The target was a DUF4262 domain-containing protein from Betaproteobacteria, possibly a single domain of it. Its site consisted of a beta strand and the helices and loops around it.

This was the target sequence: MSISPEQRHENDERVKRDIEKFGCHVVGVFGKTSDEPDFAYSIGIQQTTGSPEAIVVGLSVKLGHVLIMKYLDQVQSGKIFSRGSPYHGFLEGCSVYFEPVEKEALAEYTFGCERYYRNRPFNIVQIVYPTPSGVWPWEETASAQFVRLQPMLGRLRPDRP

And this was the starting minibinder, 63 residues long: MKYRRFIIRIDFDDEAESYIYVTDNGKLVITFFLKDNISFEFIFSKVKDVVIDEDNIYVTEED

Computed backbone of the complex, before any changes:
């Protein structure tokens, strides 16, 4: 294994091949400390479908991959996910939300998208999940641990009871 | 100055593709591509040292 510009190019070419073959590539990132969550995000969904990229924070990388691929399947068929509405069919026994990610938060999370898109703008939605007991991260009763596990990367509209 | 040491255990089968490189802004990136369309990615910003042996990658990062 060598550190070289060729390694960088080969990495980027593998990502391109995955996008062509699968419709996207998925990056898993492990938290560096016990206080930082694991996360997964897509590269190429926007290019393939016109719909935003997706990120899942706080679940295992494998489960995040599953959710992102379900999202890809649905947006490829023409489904549009509106912010502030719950959707079923992603996680057993609960709904999820699709919430826009603010551009300032993107700099911390999605380096692979920044490398792939370069000067082209892109958007990301966060797939937001509740606790097993149905508590959402924006709720007053959400534990500090759950809020740290799943930080909201954009503005949420909690105006509905 | 405080430093933090990370140990990345190389425990993938021989067919996994891995890459290590430095970005234009000086970040160290280590990726492991699996057989599907997924990779694992490690990014270090203030790297003081990198040592690679048969089983592990050791990264010392400025805290």
């Amino acid at each position: 294994m060598s550190i070289s510009p060729e390694q960088r190019h080969e990495n980027d070419e593998r990502v391109k091949r995955d996008i062509e073959k699968f419709g996207c590539h998925v990056v898993g990132v492990f938290g560096k400390t016990s206080d930082e969550p694991d996360f997964a995000y897509s590269i190429g969904i926007q290019q393939t479908t016109g719909s935003p990229e997706a990120i899942v924070v706080g679940l295992s990388v494998k489960l995040g991959h599953v959710l992102i691929m379900k999202y890809l399947d649905q947006v490829q068929s023409g489904k549009i996910f509106s912010r502030g509405s719950p959707y079923h069919g992603f996680l057993e026994g609960c709904s999820v939300y699709f919430e826009p990610v603010e551009k300032e938060a993107l700099a911390e999370y999605t380096f692979g998208c920044e490398r792939y898109y370069r000067n082209r703008p892109f958007n990301i939605v966060q797939i937001v999940y509740p606790t097993p007991s149905g508590v959402w991260p924006w709720e007053e009763t959400a534990s500090a641990q759950f809020v740290r596990l799943q930080p909201m990367l954009g503005r949420l509209r909690p105006d509905r009871p | 100055m405080k430093y933090r040491r990370f140990i990345i255990r190389i425990d993938f089968d021989d067919e996994a593709e891995s890459y290590i490189y430095v970005t234009d802004n000086g970040k160290l990136v280590i990726t492991f591509f699996l057989k599907d369309n997924i990779s694992f990615e490690f990014i270090f910003s203030k790297v003081k040292d990198v040592v690679i042996d048969e089983d592990n990658i050791y990264v010392t990062e400025e805290d």

Every structure and every verdict on binding here came from computation, not from experiment. Each mutant was made from, and compared with, the best design so far, which I'll call the parent.

We begin with phenylalanine 44 to valine and isoleucine 57 to leucine, which ranked far worse. Binder Phe44 had rested against target Lys32, while Ile57 only grazed target Met1. The mutant could not be placed reliably on the target, so there were no new contacts to explain the loss.

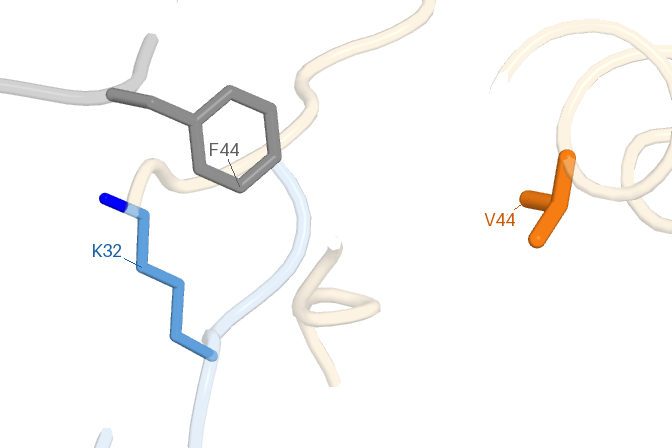
Phenylalanine 44 to valine near target Lys32, overlaid on the parent's pose, with the old side chain gray, the new orange and target residues blue. In every panel, a dashed line is a polar contact in that particular model; a bond that most other predictions lack is treated as absent in the text.

Tyrosine 19 to histidine with asparagine 37 to aspartate gave a large predicted loss. Binder Asn37, in a loop, had touched target Asp18 and hydrogen-bonded to the target's Cys24 backbone. Aspartate did neither, plausibly because it is negative and lacks the amide donor. Binder position 19 also lost target Gln7, so either mutation could have contributed.

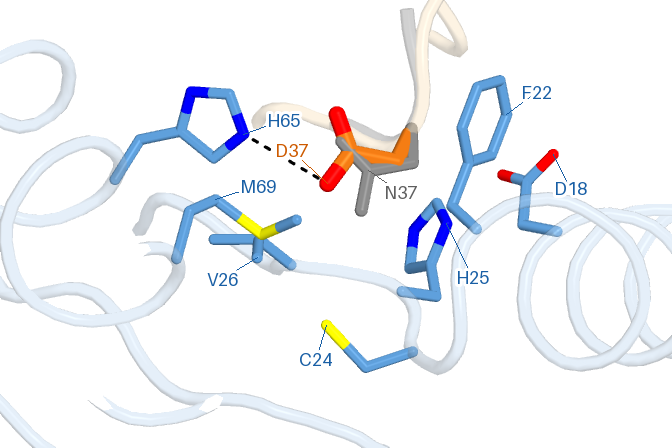
Asparagine 37 to aspartate, with target Asp18, Cys24 and His65.

Tyrosine 19 to glutamine with asparagine 37 to serine was far less likely to bind, by the model. No dependable pose emerged. Perhaps the smaller side chains could not replace the ring's contacts with target Gln7, Glu10 and Asn11, or the amide's hydrogen bonds.

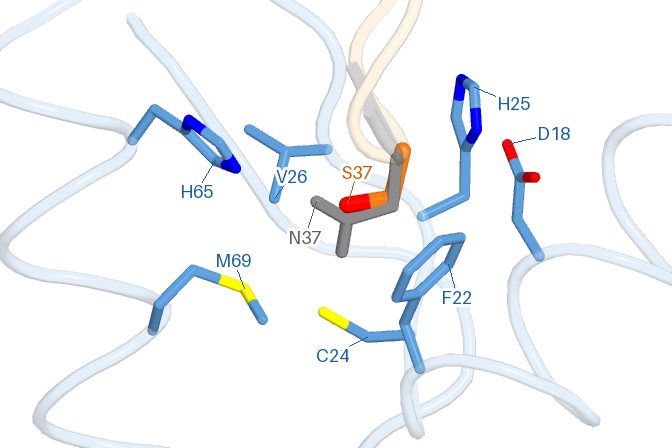
Asparagine 37 to serine, with target Cys24, His25 and His65.

Threonine 31 to serine with phenylalanine 40 to tyrosine ranked better and became the parent. Binder Ser31 kept the hydrogen bond to target Asn11, and Tyr40 stayed against target Phe30 and Val61 while leaving Gly28. Binder Glu41 gained a backbone bond with target Phe30, and Ile43 reached target Val29. Longer strand pairing may have helped, though neither mutation was tested alone.

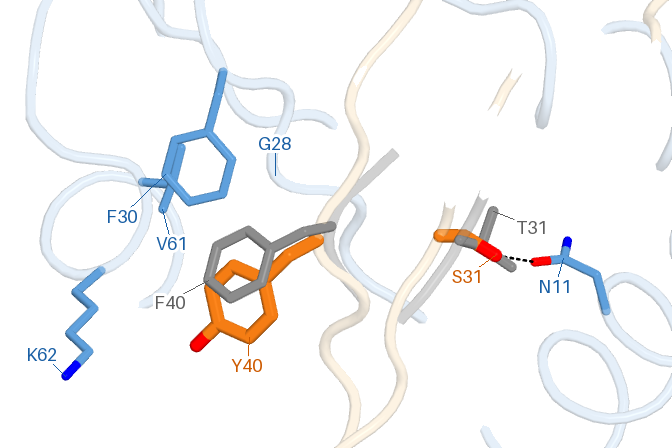
Phenylalanine 40 to tyrosine and threonine 31 to serine, with target Asn11, Phe30 and Val61.

Arginine 9 to proline with tyrosine 21 to phenylalanine brought a predicted gain, and both were carried forward. Binder position 9 had no lasting target contact before or after. Phe21 gave up a hydrogen bond to target Arg115, remained against Arg8, Asn11 and Arg115, and added Gln7. Elsewhere, binder Phe12 met target Phe30 and Val50 met target Ile3, so extra hydrophobic contact was a possible cause.

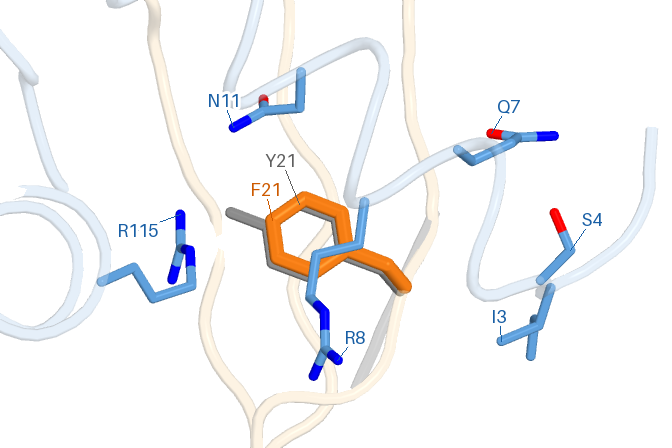
Tyrosine 21 to phenylalanine, with target Gln7, Arg8, Asn11 and Arg115.

Valine 22 to histidine with asparagine 37 to leucine was predicted to destabilize the complex greatly. Binder Leu37 kept its backbone pairing with target Val26 but lost the hydrogen bonds to Cys24, His25 and His65, suggesting that similar size could not substitute for polarity. His22, meanwhile, lost the backbone bond to target Arg8.

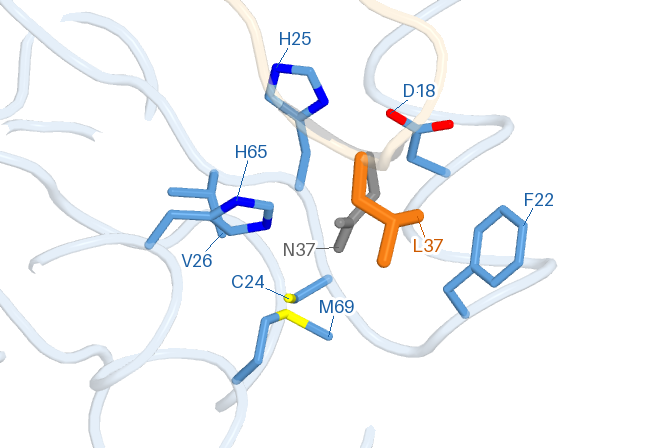
Asparagine 37 to leucine, with target Cys24, His25, Val26 and His65.

Asparagine 37 to histidine with glutamate 61 to tryptophan made a poorer predicted binder. His37 preserved most of the loop's contacts but, like aspartate and leucine, missed the hydrogen bond to target Cys24. Binder Trp61 replaced a salt bridge to target Lys32 with simple packing, another plausible cost.

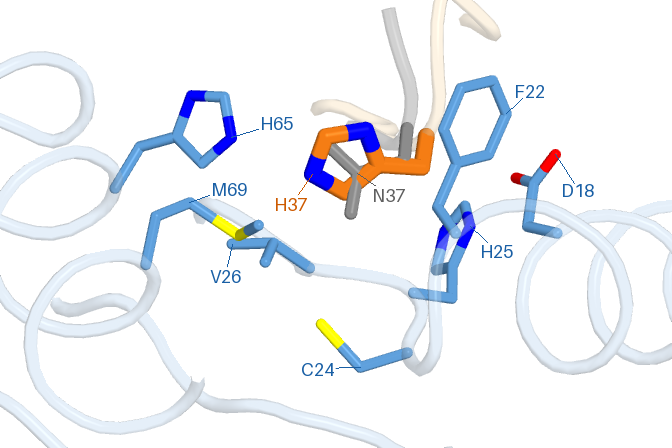
Asparagine 37 to histidine, with target Asp18, Phe22 and Cys24.

Phenylalanine 33 to isoleucine with glutamate 41 to isoleucine ranked about the same, so the parent stayed. Binder Ile33 held on to target Asn11 and Arg14 but no longer reached Val15 or His25. Ile41 retained the backbone bonds to target Gly28 and Phe30, which require no particular side-chain charge.

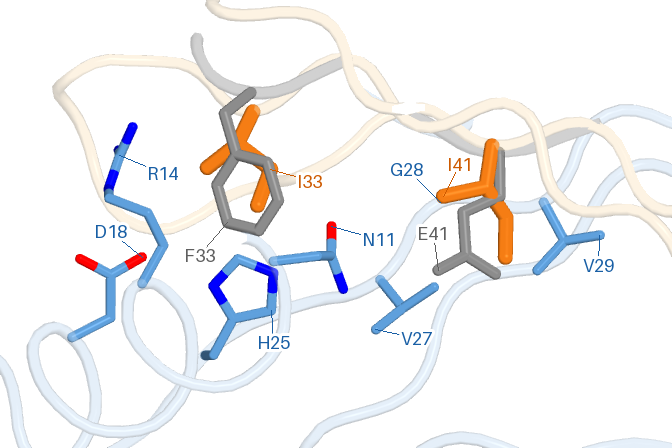
Glutamate 41 to isoleucine and phenylalanine 33 to isoleucine, with target Asn11, Arg14 and Val27.

Serine 18 to proline with isoleucine 38 to phenylalanine left the prediction essentially unchanged and was not kept. Binder Pro18 touched target Met1, and Phe38 added target Val61 and Lys62 to the existing Val26 and His65 contacts. Losses elsewhere, including binder Glu17's salt bridge to target Arg14, may have offset this.

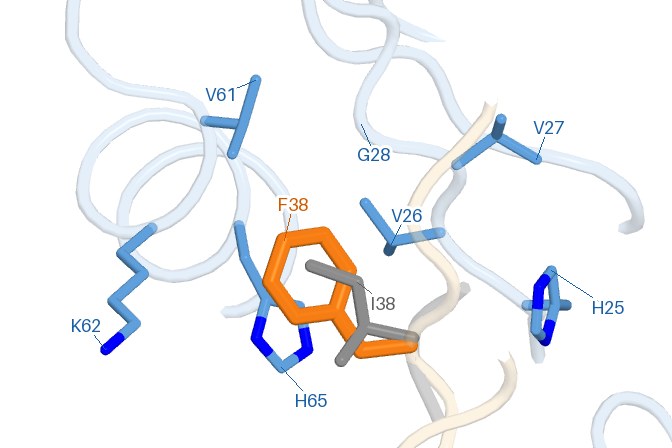
Isoleucine 38 to phenylalanine, with target Val26, Val61, Lys62 and His65.

Phenylalanine 21 to tyrosine with leucine 34 to methionine came out level with the parent, which remained. The restored hydroxyl accompanied hydrogen bonds to target Asn11 and Arg115, while binder position 34 only brushed target Arg14 either way. Both rings therefore seemed acceptable at 21, a caution against crediting phenylalanine for the earlier gain.

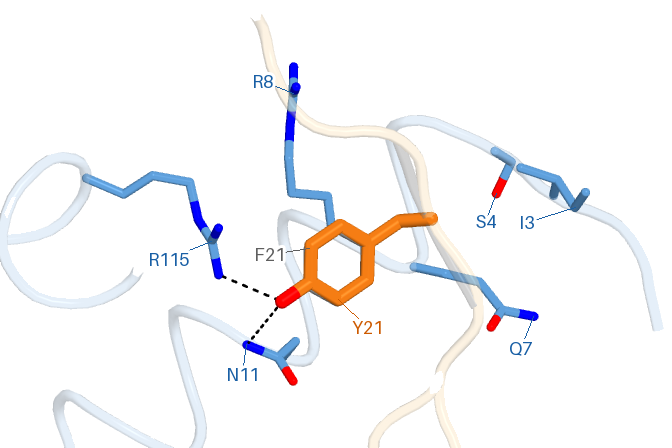
Phenylalanine 21 to tyrosine, with target Arg8, Asn11 and Arg115.

Phenylalanine 6 to tyrosine with glutamate 41 to glutamine was about as likely to bind, by the model, and was set aside. Binder Tyr6 still lay against target Lys32. Gln41 kept both its contact with target Val27 and its backbone pairing, again suggesting that the charge was dispensable.

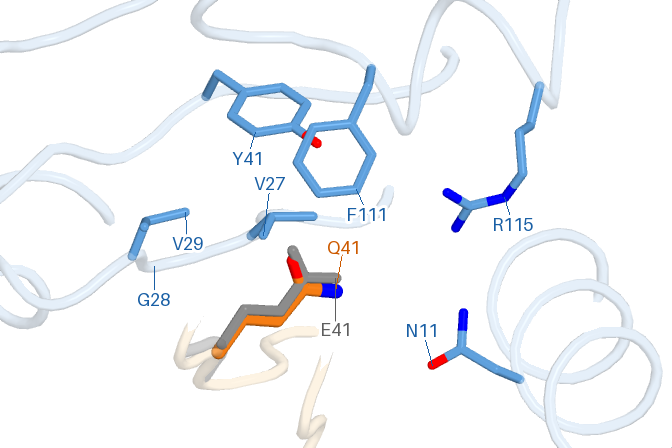
Glutamate 41 to glutamine, with target Val27 and Gly28.

Valine 22 to alanine with isoleucine 38 to valine ranked worse. Binder Val38 still touched target Val26 and His65, though with a smaller side chain. The backbone bonds from binder positions 22 and 20 to target Arg8 and Gln7 disappeared, hinting at a looser fit along that helix.

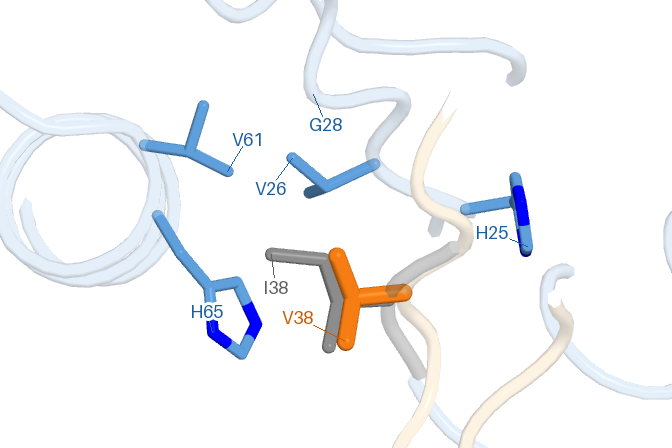
Isoleucine 38 to valine, with target Val26 and His65.

Glutamate 17 to histidine with leucine 28 to glycine was a predicted loss. Binder His17 merely skimmed target Arg14, where glutamate had formed a salt bridge. Leu28 had scarcely reached target Ile3, and Gly28 made no lasting contact, but glycine suits strands poorly and might have unsettled the binder itself.

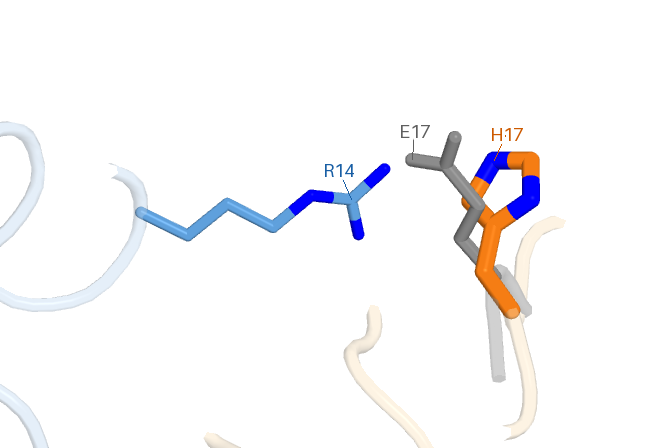
Glutamate 17 to histidine, with target Arg14.

Tyrosine 40 to lysine with phenylalanine 44 to arginine produced a far poorer predicted binder, with no trustworthy pose. The binder's rings had covered target Phe30, Val61 and Lys32. Positive charges would presumably suit neither that hydrophobic pair nor the lysine.

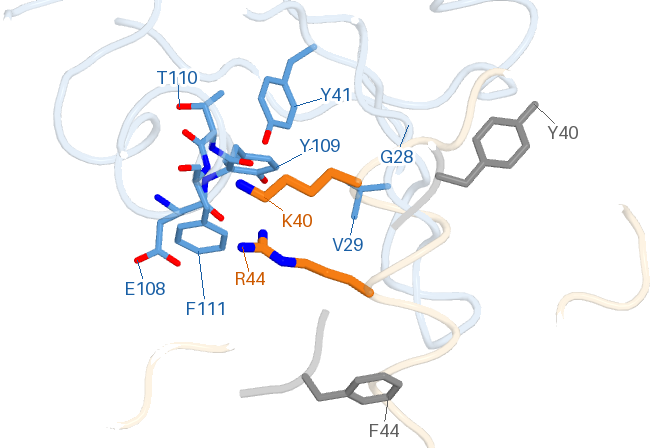
Tyrosine 40 to lysine and phenylalanine 44 to arginine, overlaid on the parent's pose, with target Gly28, Val29 and Phe111.

Serine 18 to alanine with valine 22 to alanine made no real difference to the ranking, and the parent stood. Binder Ala18 touched target Met1, and this time Ala22 kept its backbone bond to target Arg8. That pointed toward valine at binder position 38, or the combination, as the source of the earlier loss with Ala22.

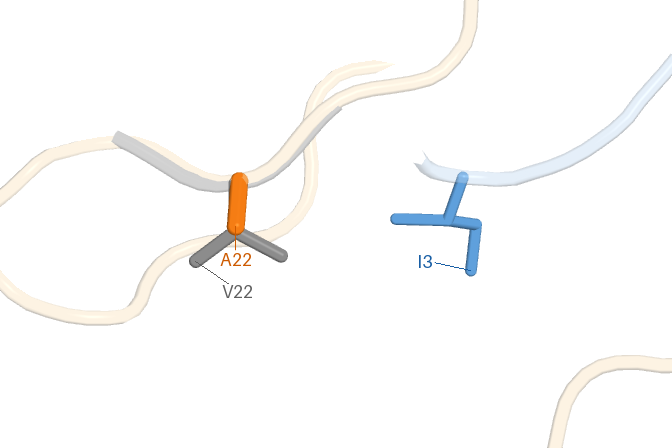
Valine 22 to alanine, with target Ile3.

Serine 18 to threonine with isoleucine 20 to valine was predicted to stabilize the complex, and this mutant became the parent. Binder Thr18 took over the contact with target Met1, while Val20 retained target Ile3 and the backbone bond to Gln7. Binder Tyr19 gained a hydrogen bond to target Arg14, and Ile52 reached target Ile3. Threonine's preference for strands may have helped, but the gain belonged to the pair.

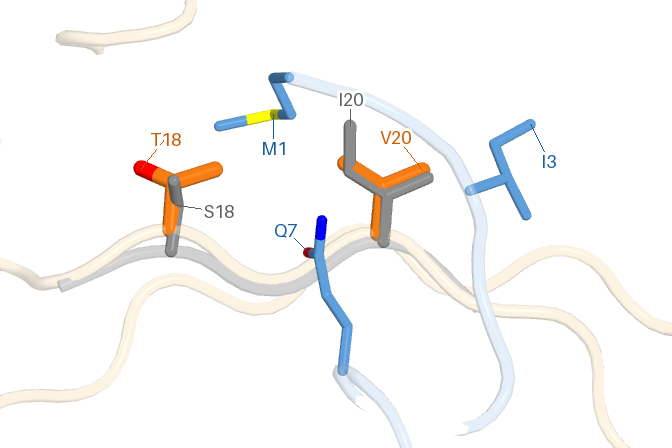
Isoleucine 20 to valine and serine 18 to threonine, with target Met1, Ile3 and Gln7.

Phenylalanine 33 to tryptophan with glutamate 41 to glutamine was less likely to bind, by the model. Binder Trp33 added a hydrogen bond to target Asn11 but lost contact with Asp18. Binder Gln41 kept that position's contacts and had been tolerated before, so the bulkier ring was the likelier cause.

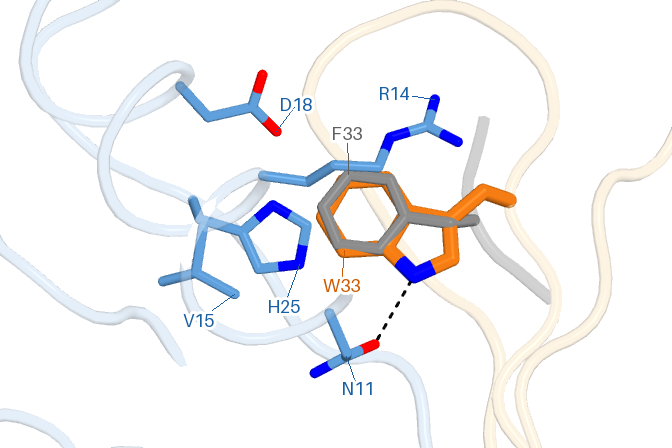
Phenylalanine 33 to tryptophan, with target Asn11, Arg14, Asp18 and His25.

The best design overall thus carried Pro9, Thr18, Val20, Phe21, Ser31 and Tyr40. It ranked far better than the start, and its interface was predicted with confidence.

This was its sequence: MKYRRFIIPIDFDDEAETYVFVTDNGKLVISFFLKDNISYEFIFSKVKDVVIDEDNIYVTEED

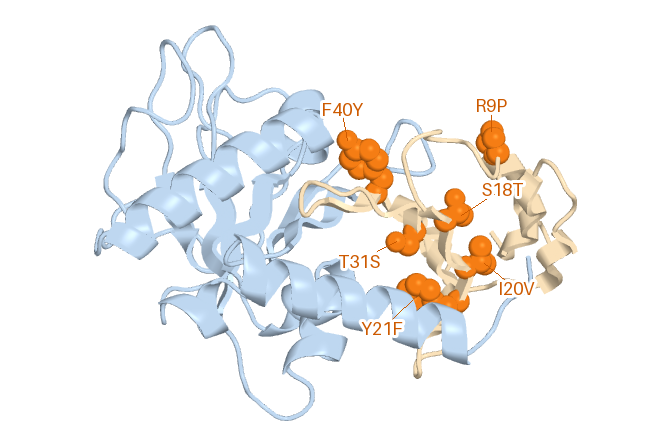
The final complex, with the target pale blue, the binder pale orange and side chains that differ from the start as orange spheres.

So what did this target want? The predictions favored a binder whose positions 37, 39 and 41 paired backbone to backbone with target Val26, Gly28 and Phe30. They favored asparagine at binder position 37, bonding to target Cys24 and His65, a hydrophobic residue at least as large as isoleucine at 38, and aromatic rings at 40 and 44, against target Phe30 and Lys32. Along the target's first helix and the loop before it, they favored binder Thr18 with Val20, tyrosine at 19, phenylalanine or tyrosine at 21, and a small hydroxyl side chain at 31. Glutamates at binder positions 17 and 61 complemented target Arg14 and Lys32, whereas binder position 41 accepted charged, polar or hydrophobic residues.

Because mutations came in pairs, these preferences remained inferences. With that caveat, the predictions argued against replacing the binder's Asn37, shrinking 38 or 44, putting positive charge at 40 and 44, giving up those salt bridges, or placing glycine at 28 or tryptophan at 33.